A tryptophan near the start of a target helix marks this site on the bacterial acetone carboxylase subunit gamma, a surface of hydrophobic side chains interspersed with charged ones.

The target sequence is: MTHTAQGSTGSAEVVNALIRNKLSWEELLGLMRAPKSETRFEETIAAWQSLVTWDEQILLPLGENLFIVAKNGSAIVKTIAGAELGPWDGNWKMQCRMIVRRTREDLLEIYPENDMTIDPGLVEIREFLCPVSGTLLDTDCVPPGFPVEVDFTPDLGTFYRDWLGKELPVTL

The starting design, a minibinder of 72 residues in three helices, is: GALTSKELFFLREKFKYLVKYLKSSGNPYDKEVRKEVRDELEKFIDIYEENDIFDERFKRFLRDYWLIFDYN

In silico complex, binder last:
Amino acid sequence: MTHTAQGSTGSAEVVNALIRNKLSWEELLGLMRAPKSETRFEETIAAWQSLVTWDEQILLPLGENLFIVAKNGSAIVKTIAGAELGPWDGNWKMQCRMIVRRTREDLLEIYPENDMTIDPGLVEIREFLCPVSGTLLDTDCVPPGFPVEVDFTPDLGTFYRDWLGKELPVTL
Amino acid sequence: GALTSKELFFLREKFKYLVKYLKSSGNPYDKEVRKEVRDELEKFIDIYEENDIFDERFKRFLRDYWLIFDYN
């Protein structure tokens, strides 16, 4: 049985199922290969907004557990559990609880097939957890001692103005 | 054939760097940037389909890519 995303149900219904991780692999791949609706961004925001328990307006999801939101006229990073991790353009990882995994035993806990272990002298795995809920927000694989850096700071101004054609409701 | 754990680890890390490239672009919806990312994603997806691999982290990553970055 397959549930195709191509026009068999409303776009909003599909997006709601997707953000709740309810689609099969086949359904997800079908969705990725199908033409996209023009309203997908708005439907995505609406779906996440209906799921989160806090009131701040979502400006851009960064994943299922992490969002850029509007608060008091500015943009901040906020977790699904409600932890505020500083300005949208700051280093939100520095506000997380971090667990470092570098021993062979630690690496096997993450990747139980032995071939995934890496010499602890060459790399370590960093897990960044929500300080409120303990939810895993991101994972880095870096040499020991490497600085903590965020991977991505979106250009919200360009995204809203040039791609969405919308006014950004905060000052950047 | 199934991928080894080492191959799966590097596949996921390569994918993370690809998404980092997309997210750091000033214009992630540029047709050429999107085509490059989608072509690489299809290669990764083909590997997963051929090996019948079910990796929830990769599945969630594809979902987030589609929701945030994959516009026609």

All the effects described here are computed from predicted structures evaluated at the interface, and neither structures nor outcomes are measured.

The first trial changes binder arginine 63 to threonine, in the third helix, and is predicted to be neutral. The arginine lies against target Leu18, hydrogen bonds to the backbone of Ile19 and forms a salt bridge with Glu64. Threonine keeps only the Leu18 contact, which suggests that those polar links are dispensable here. The starting design remains the best design so far.

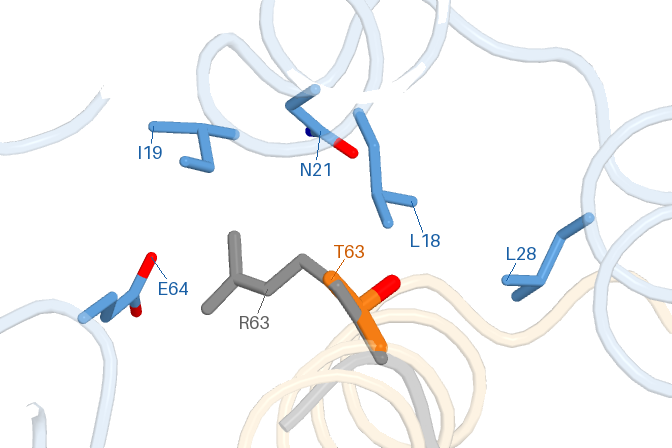
Arginine 63 to threonine near target Leu18, Ile19 and Glu64, with the old side chain gray, the new one orange and target residues blue. Throughout, dashed lines are the polar contacts of just the one model drawn; the discussion ignores those that don't recur across predictions.

Trial 2 combines tyrosine 48 to aspartate, in the second helix, with tyrosine 65 to phenylalanine, in the third. The pair is predicted to be deleterious. The tyrosines rest on target Trp25 and Met32, respectively, and the edited binder cannot be placed reliably on the target. An acid beside Trp25 or the missing hydroxyl at position 65 might be responsible, but the effects cannot be separated.

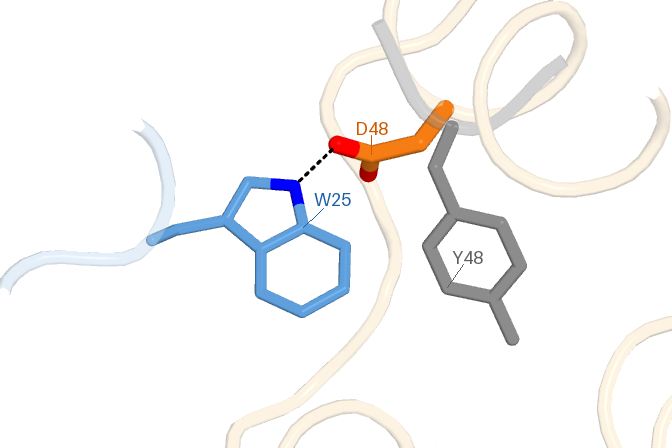
Tyrosine 48 to aspartate beside target Trp25.

With aspartate 70 to serine, in the binder's closing loop, trial 3 is predicted to bind more weakly. The aspartate forms a salt bridge with target Lys36 while its backbone hydrogen bonds to Arg40. The serine variant has no dependable modelled placement. Since serine is short and uncharged, a reasonable inference is that the charge pair helps anchor the binder's tail.

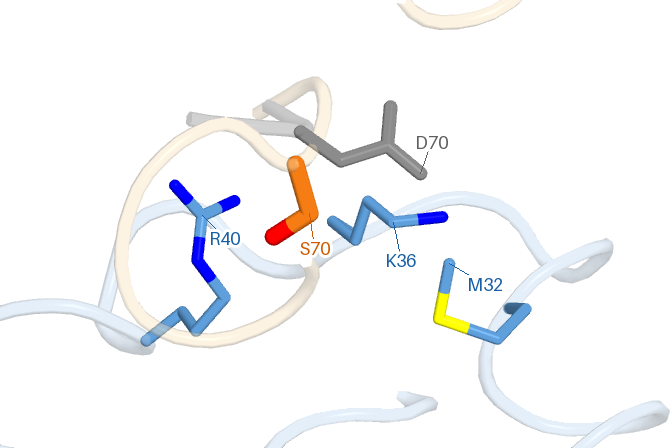
Aspartate 70 to serine with target Met32, Lys36 and Arg40.

Trial 4 makes two edits, phenylalanine 9 to tyrosine in the first helix and aspartate 46 to asparagine in the second, and the predicted effect is neutral. Phenylalanine touches target Tyr111, Ile118 and Cys141, whereas tyrosine retains only Cys141. Binder position 46 merely grazes target Arg33 with either side chain, so removing its charge probably costs little in this design.

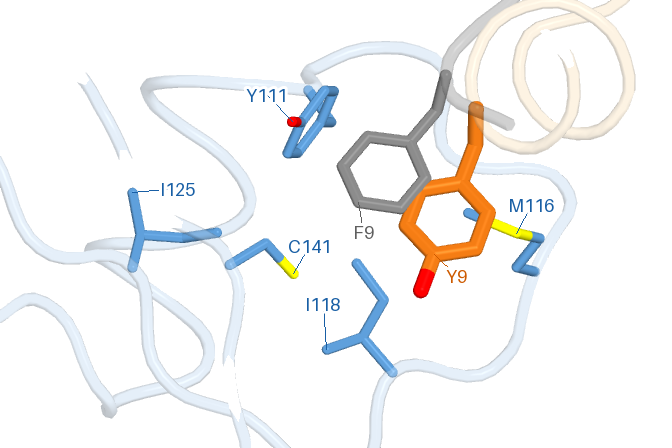
Phenylalanine 9 to tyrosine among target Tyr111, Ile118 and Cys141.

Leucine 67 to valine, in the third helix, leaves predicted binding about the same in trial 5. The smaller side chain stays against target Thr44 and trades Leu18 for Pro61. One hydrophobic contact seems to stand in for another.

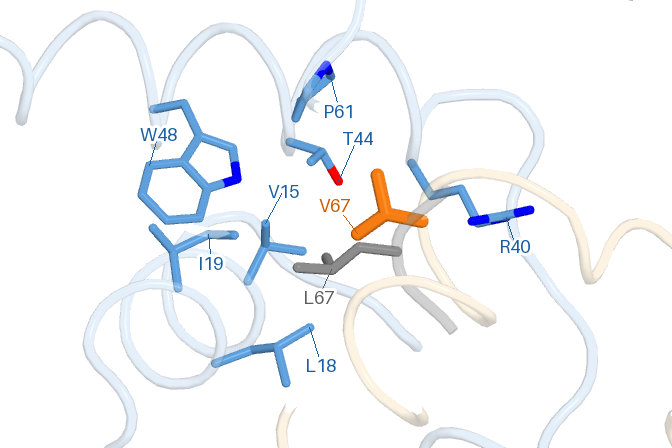
Leucine 67 to valine near target Leu18, Thr44 and Pro61.

Trial 6 changes lysine 6 to asparagine and glutamate 7 to phenylalanine, early in the first helix. Together they are predicted to be neutral. Position 6 shifts its contact from target Asp115 to Asn114. Position 7 makes no lasting contact before or after, so the new ring apparently has nothing to bury itself against.

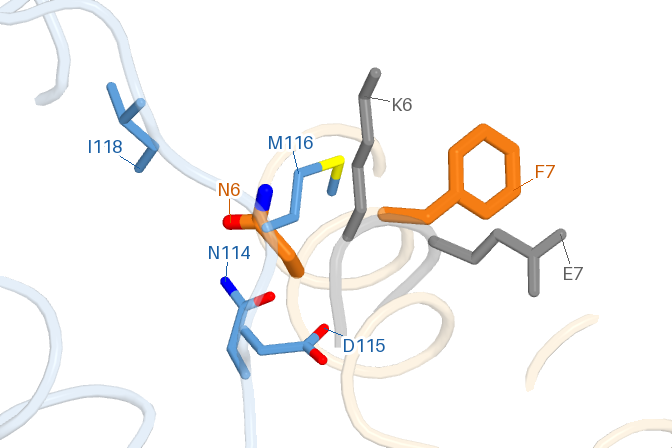
Lysine 6 to asparagine and glutamate 7 to phenylalanine, with target Asn114 and Asp115.

In trial 7, tyrosine 48 to arginine makes little difference to predicted binding. The tyrosine's contact with target Trp25 disappears, and arginine finds no steady partner. Losing that ring is therefore unlikely to explain trial 2 by itself.

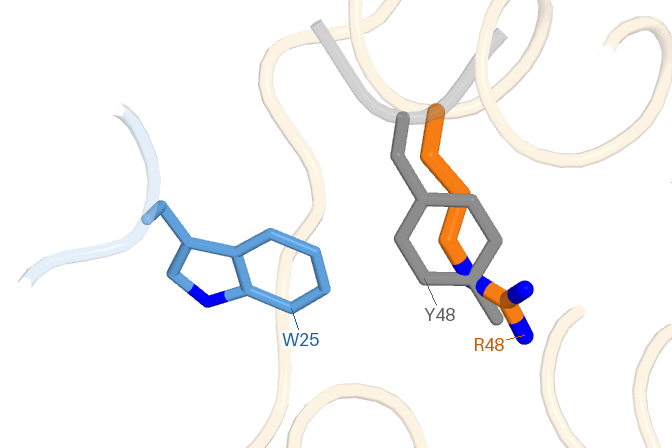
Tyrosine 48 to arginine beside target Trp25.

Trial 8, arginine 60 to lysine in the third helix, is also predicted to be neutral. Lysine loses the arginine's close packing with target Glu64 but preserves the salt bridge, as its positive charge allows. Elsewhere, binder Lys20 gains a salt bridge to target Asp151 while binder Lys16 loses one to Asp138.

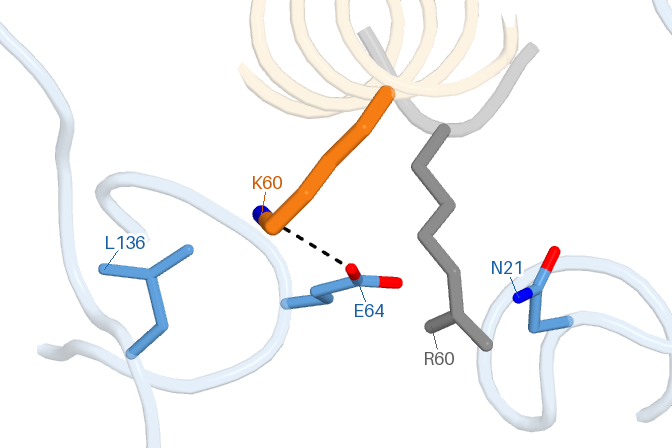
Arginine 60 to lysine near target Asn21, Glu64 and Leu136.

For glutamate 7 to isoleucine, trial 9 returns a neutral prediction. Neither side chain engages the target consistently. As in trial 6, adding hydrophobic bulk away from the contact surface seems to offer nothing.

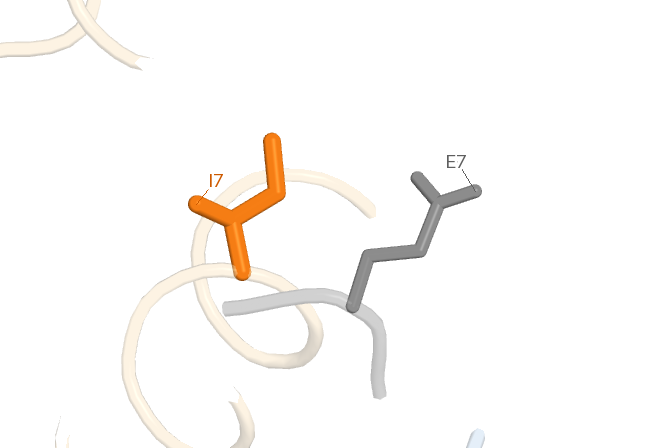
Glutamate 7 to isoleucine, with no target residue near enough to show.

Trial 10 changes isoleucine 68 to threonine, in the third helix, and predicted binding holds steady. Packing against target Leu62 gives way to a hydrogen bond with the backbone of Pro61, plausibly an even exchange. No edit has been carried forward at this point.

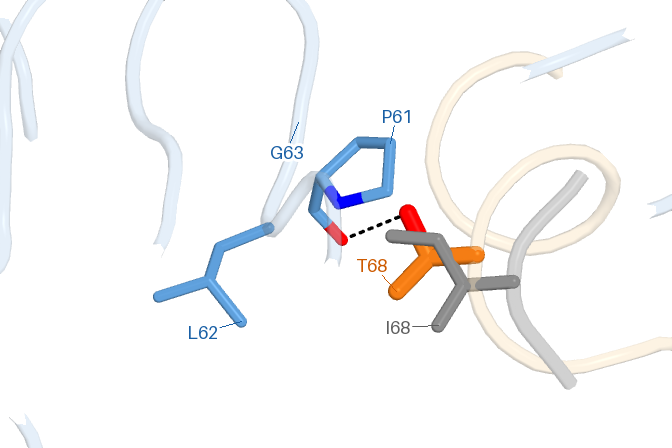
Isoleucine 68 to threonine alongside target Pro61, Leu62 and Gly63.

Trial 11 pairs glutamate 56 to asparagine, in the third helix, with aspartate 70 to glutamine. This variant is predicted to bind more weakly. The original residues hydrogen bond to target Asn21 and pair with target Lys36, respectively, and their replacements yield no trustworthy bound arrangement. Suspicion falls on position 70, because glutamine removes the charge as serine does, while the Asn21 bond vanishes harmlessly in trials 1, 7 and 8. Still, this trial isolates neither edit.

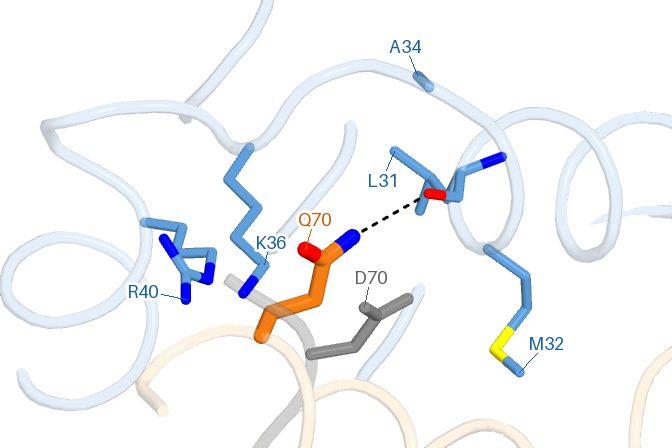
Aspartate 70 to glutamine near target Met32, Lys36 and Arg40.

Trial 12 combines proline 28 to phenylalanine, in the loop after the first helix, with glutamate 42 to phenylalanine, in the second helix. The result is predicted to bind far more tightly. Where proline only brushes target Trp163, Phe28 lies against both Phe159 and Trp163. Its binder neighbor Tyr29 gains contacts with target Asp155 and Thr158, including a hydrogen bond to the Asp155 backbone. Binder Phe42 gives up the glutamate's salt bridge with target Arg33 and instead rests on Met32 and Arg33.

Both rings probably bury nonpolar surface, although their shares of the gain are unknown. Both edits are carried forward in the new best design so far.

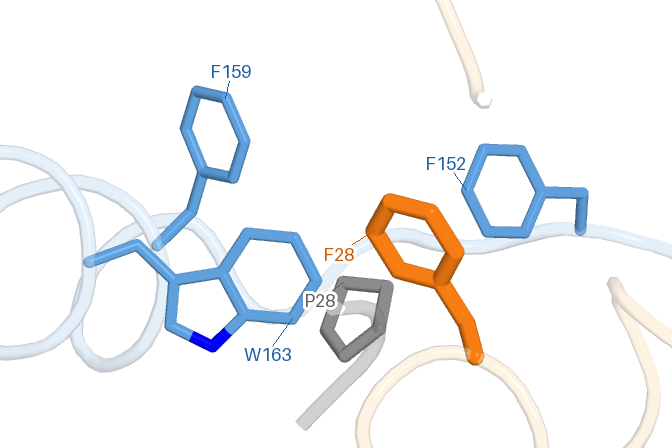
Proline 28 to phenylalanine with target Phe152, Phe159 and Trp163.

On that background, trial 13 changes isoleucine 45 to leucine in the second helix and lysine 59 to methionine in the third, and is predicted to be strongly deleterious. Position 45 leaves target Leu29 for Met32 and Arg33, and binder Phe42 loses its hold on Met32. Methionine keeps the lysine's contact with target Trp25 and adds Leu28, but the hydrogen bond to the Leu23 backbone is gone. Competition around Met32, the lost bond, or both could account for the drop.

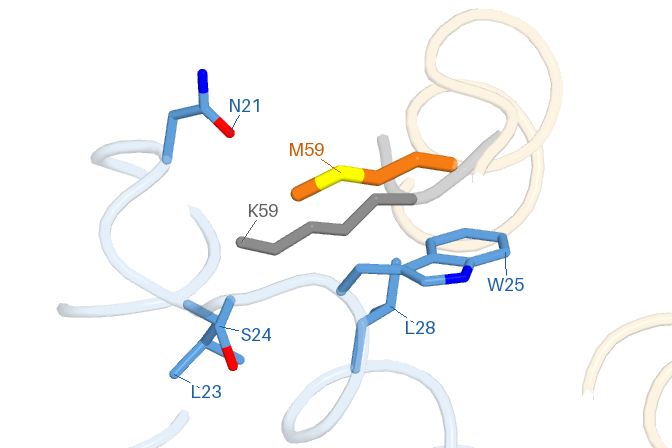
Lysine 59 to methionine near target Leu23, Trp25 and Leu28.

Aspartate 55 to lysine, near the start of the third helix, is predicted to be strongly beneficial in trial 14. Aspartate hardly reaches target Trp25, whereas the longer lysine lies against it. Binder Glu49 gains a backbone hydrogen bond with Trp25, and binder Arg63 adds contacts with target Leu18 and Ile19. Some packing is lost, including that of binder Phe58 on Trp25. Lysine's hydrocarbon stretch likely suits the indole ring, and its charge may suit nearby target Glu26, though no salt bridge appears. This edit joins the best design so far.

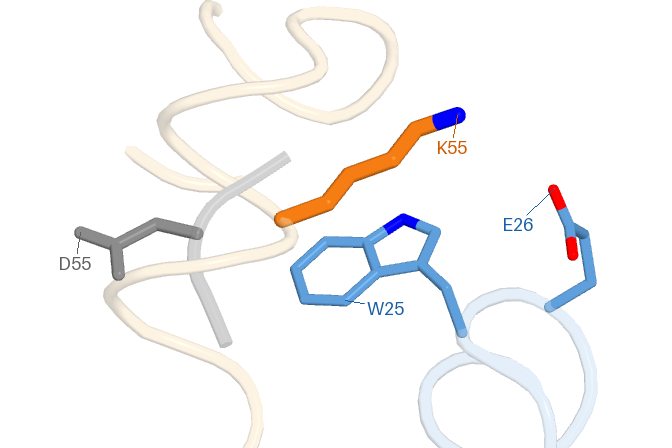
Aspartate 55 to lysine beside target Trp25 and Glu26, with the old binder laid onto the new pose.

Trial 15 changes aspartate 46 to glutamate, and the variant is predicted to bind far more weakly. In the best design so far, Asp46 now forms a salt bridge with target Arg33. Glutamate has the same charge but makes no stable contact. The binder shifts, and its Glu49 loses the backbone bond with target Trp25, while its Lys16 gains salt bridges to target Asp138 and Asp140. The extra length may disturb a close fit, one apparently absent in trial 4, where asparagine is tolerated.

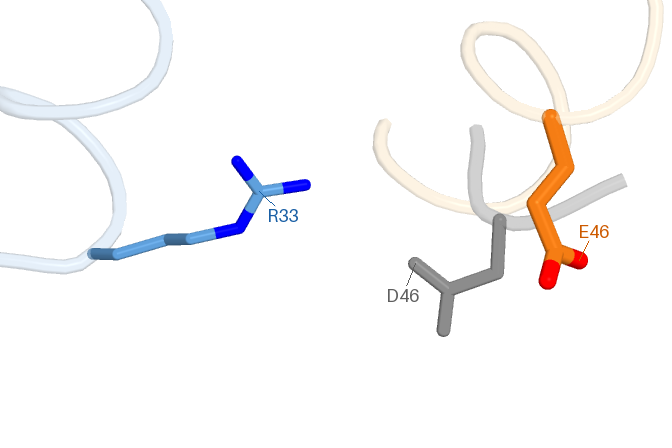
Aspartate 46 to glutamate beside target Arg33.

The overall best design comes from trial 14 and is predicted to bind far more tightly than the start. It carries proline 28 to phenylalanine, glutamate 42 to phenylalanine and aspartate 55 to lysine.

Its sequence is: GALTSKELFFLREKFKYLVKYLKSSGNFYDKEVRKEVRDELFKFIDIYEENDIFKERFKRFLRDYWLIFDYN

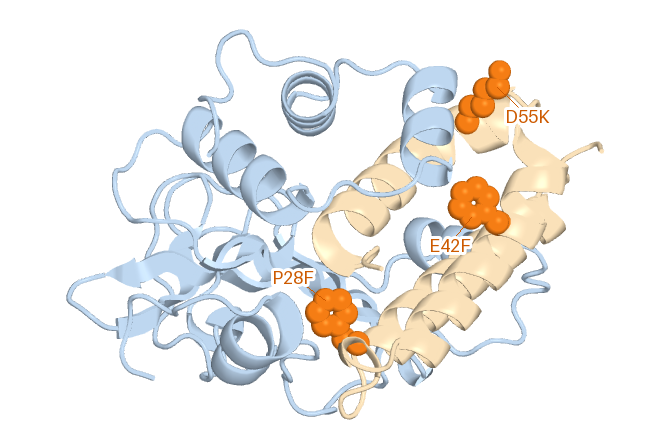
The whole final complex, target pale blue and binder pale orange, with side chains that differ from the start as orange spheres.

The predictions favor a binder that covers this target's nonpolar patches. Aromatic rings at binder positions 28 and 42, tested only together, meet target Phe159 and Trp163 on one side and Met32 on the other, while lysine at 55 lies against target Trp25. Binder Trp66, never edited, sits among target Val15, Leu18, Leu31 and Met32. Short acids are favored at binder positions 46 and 70, facing target Arg33 and Lys36, and binder Ile45 and Lys59 are best retained as a pair.

Binder positions 6, 7, 9, 60, 63, 67 and 68 accept the replacements tried without predicted gain. The changes to avoid are neutralizing position 70, lengthening the acid at 46, combining aspartate at 48 with phenylalanine at 65, and combining leucine at 45 with methionine at 59.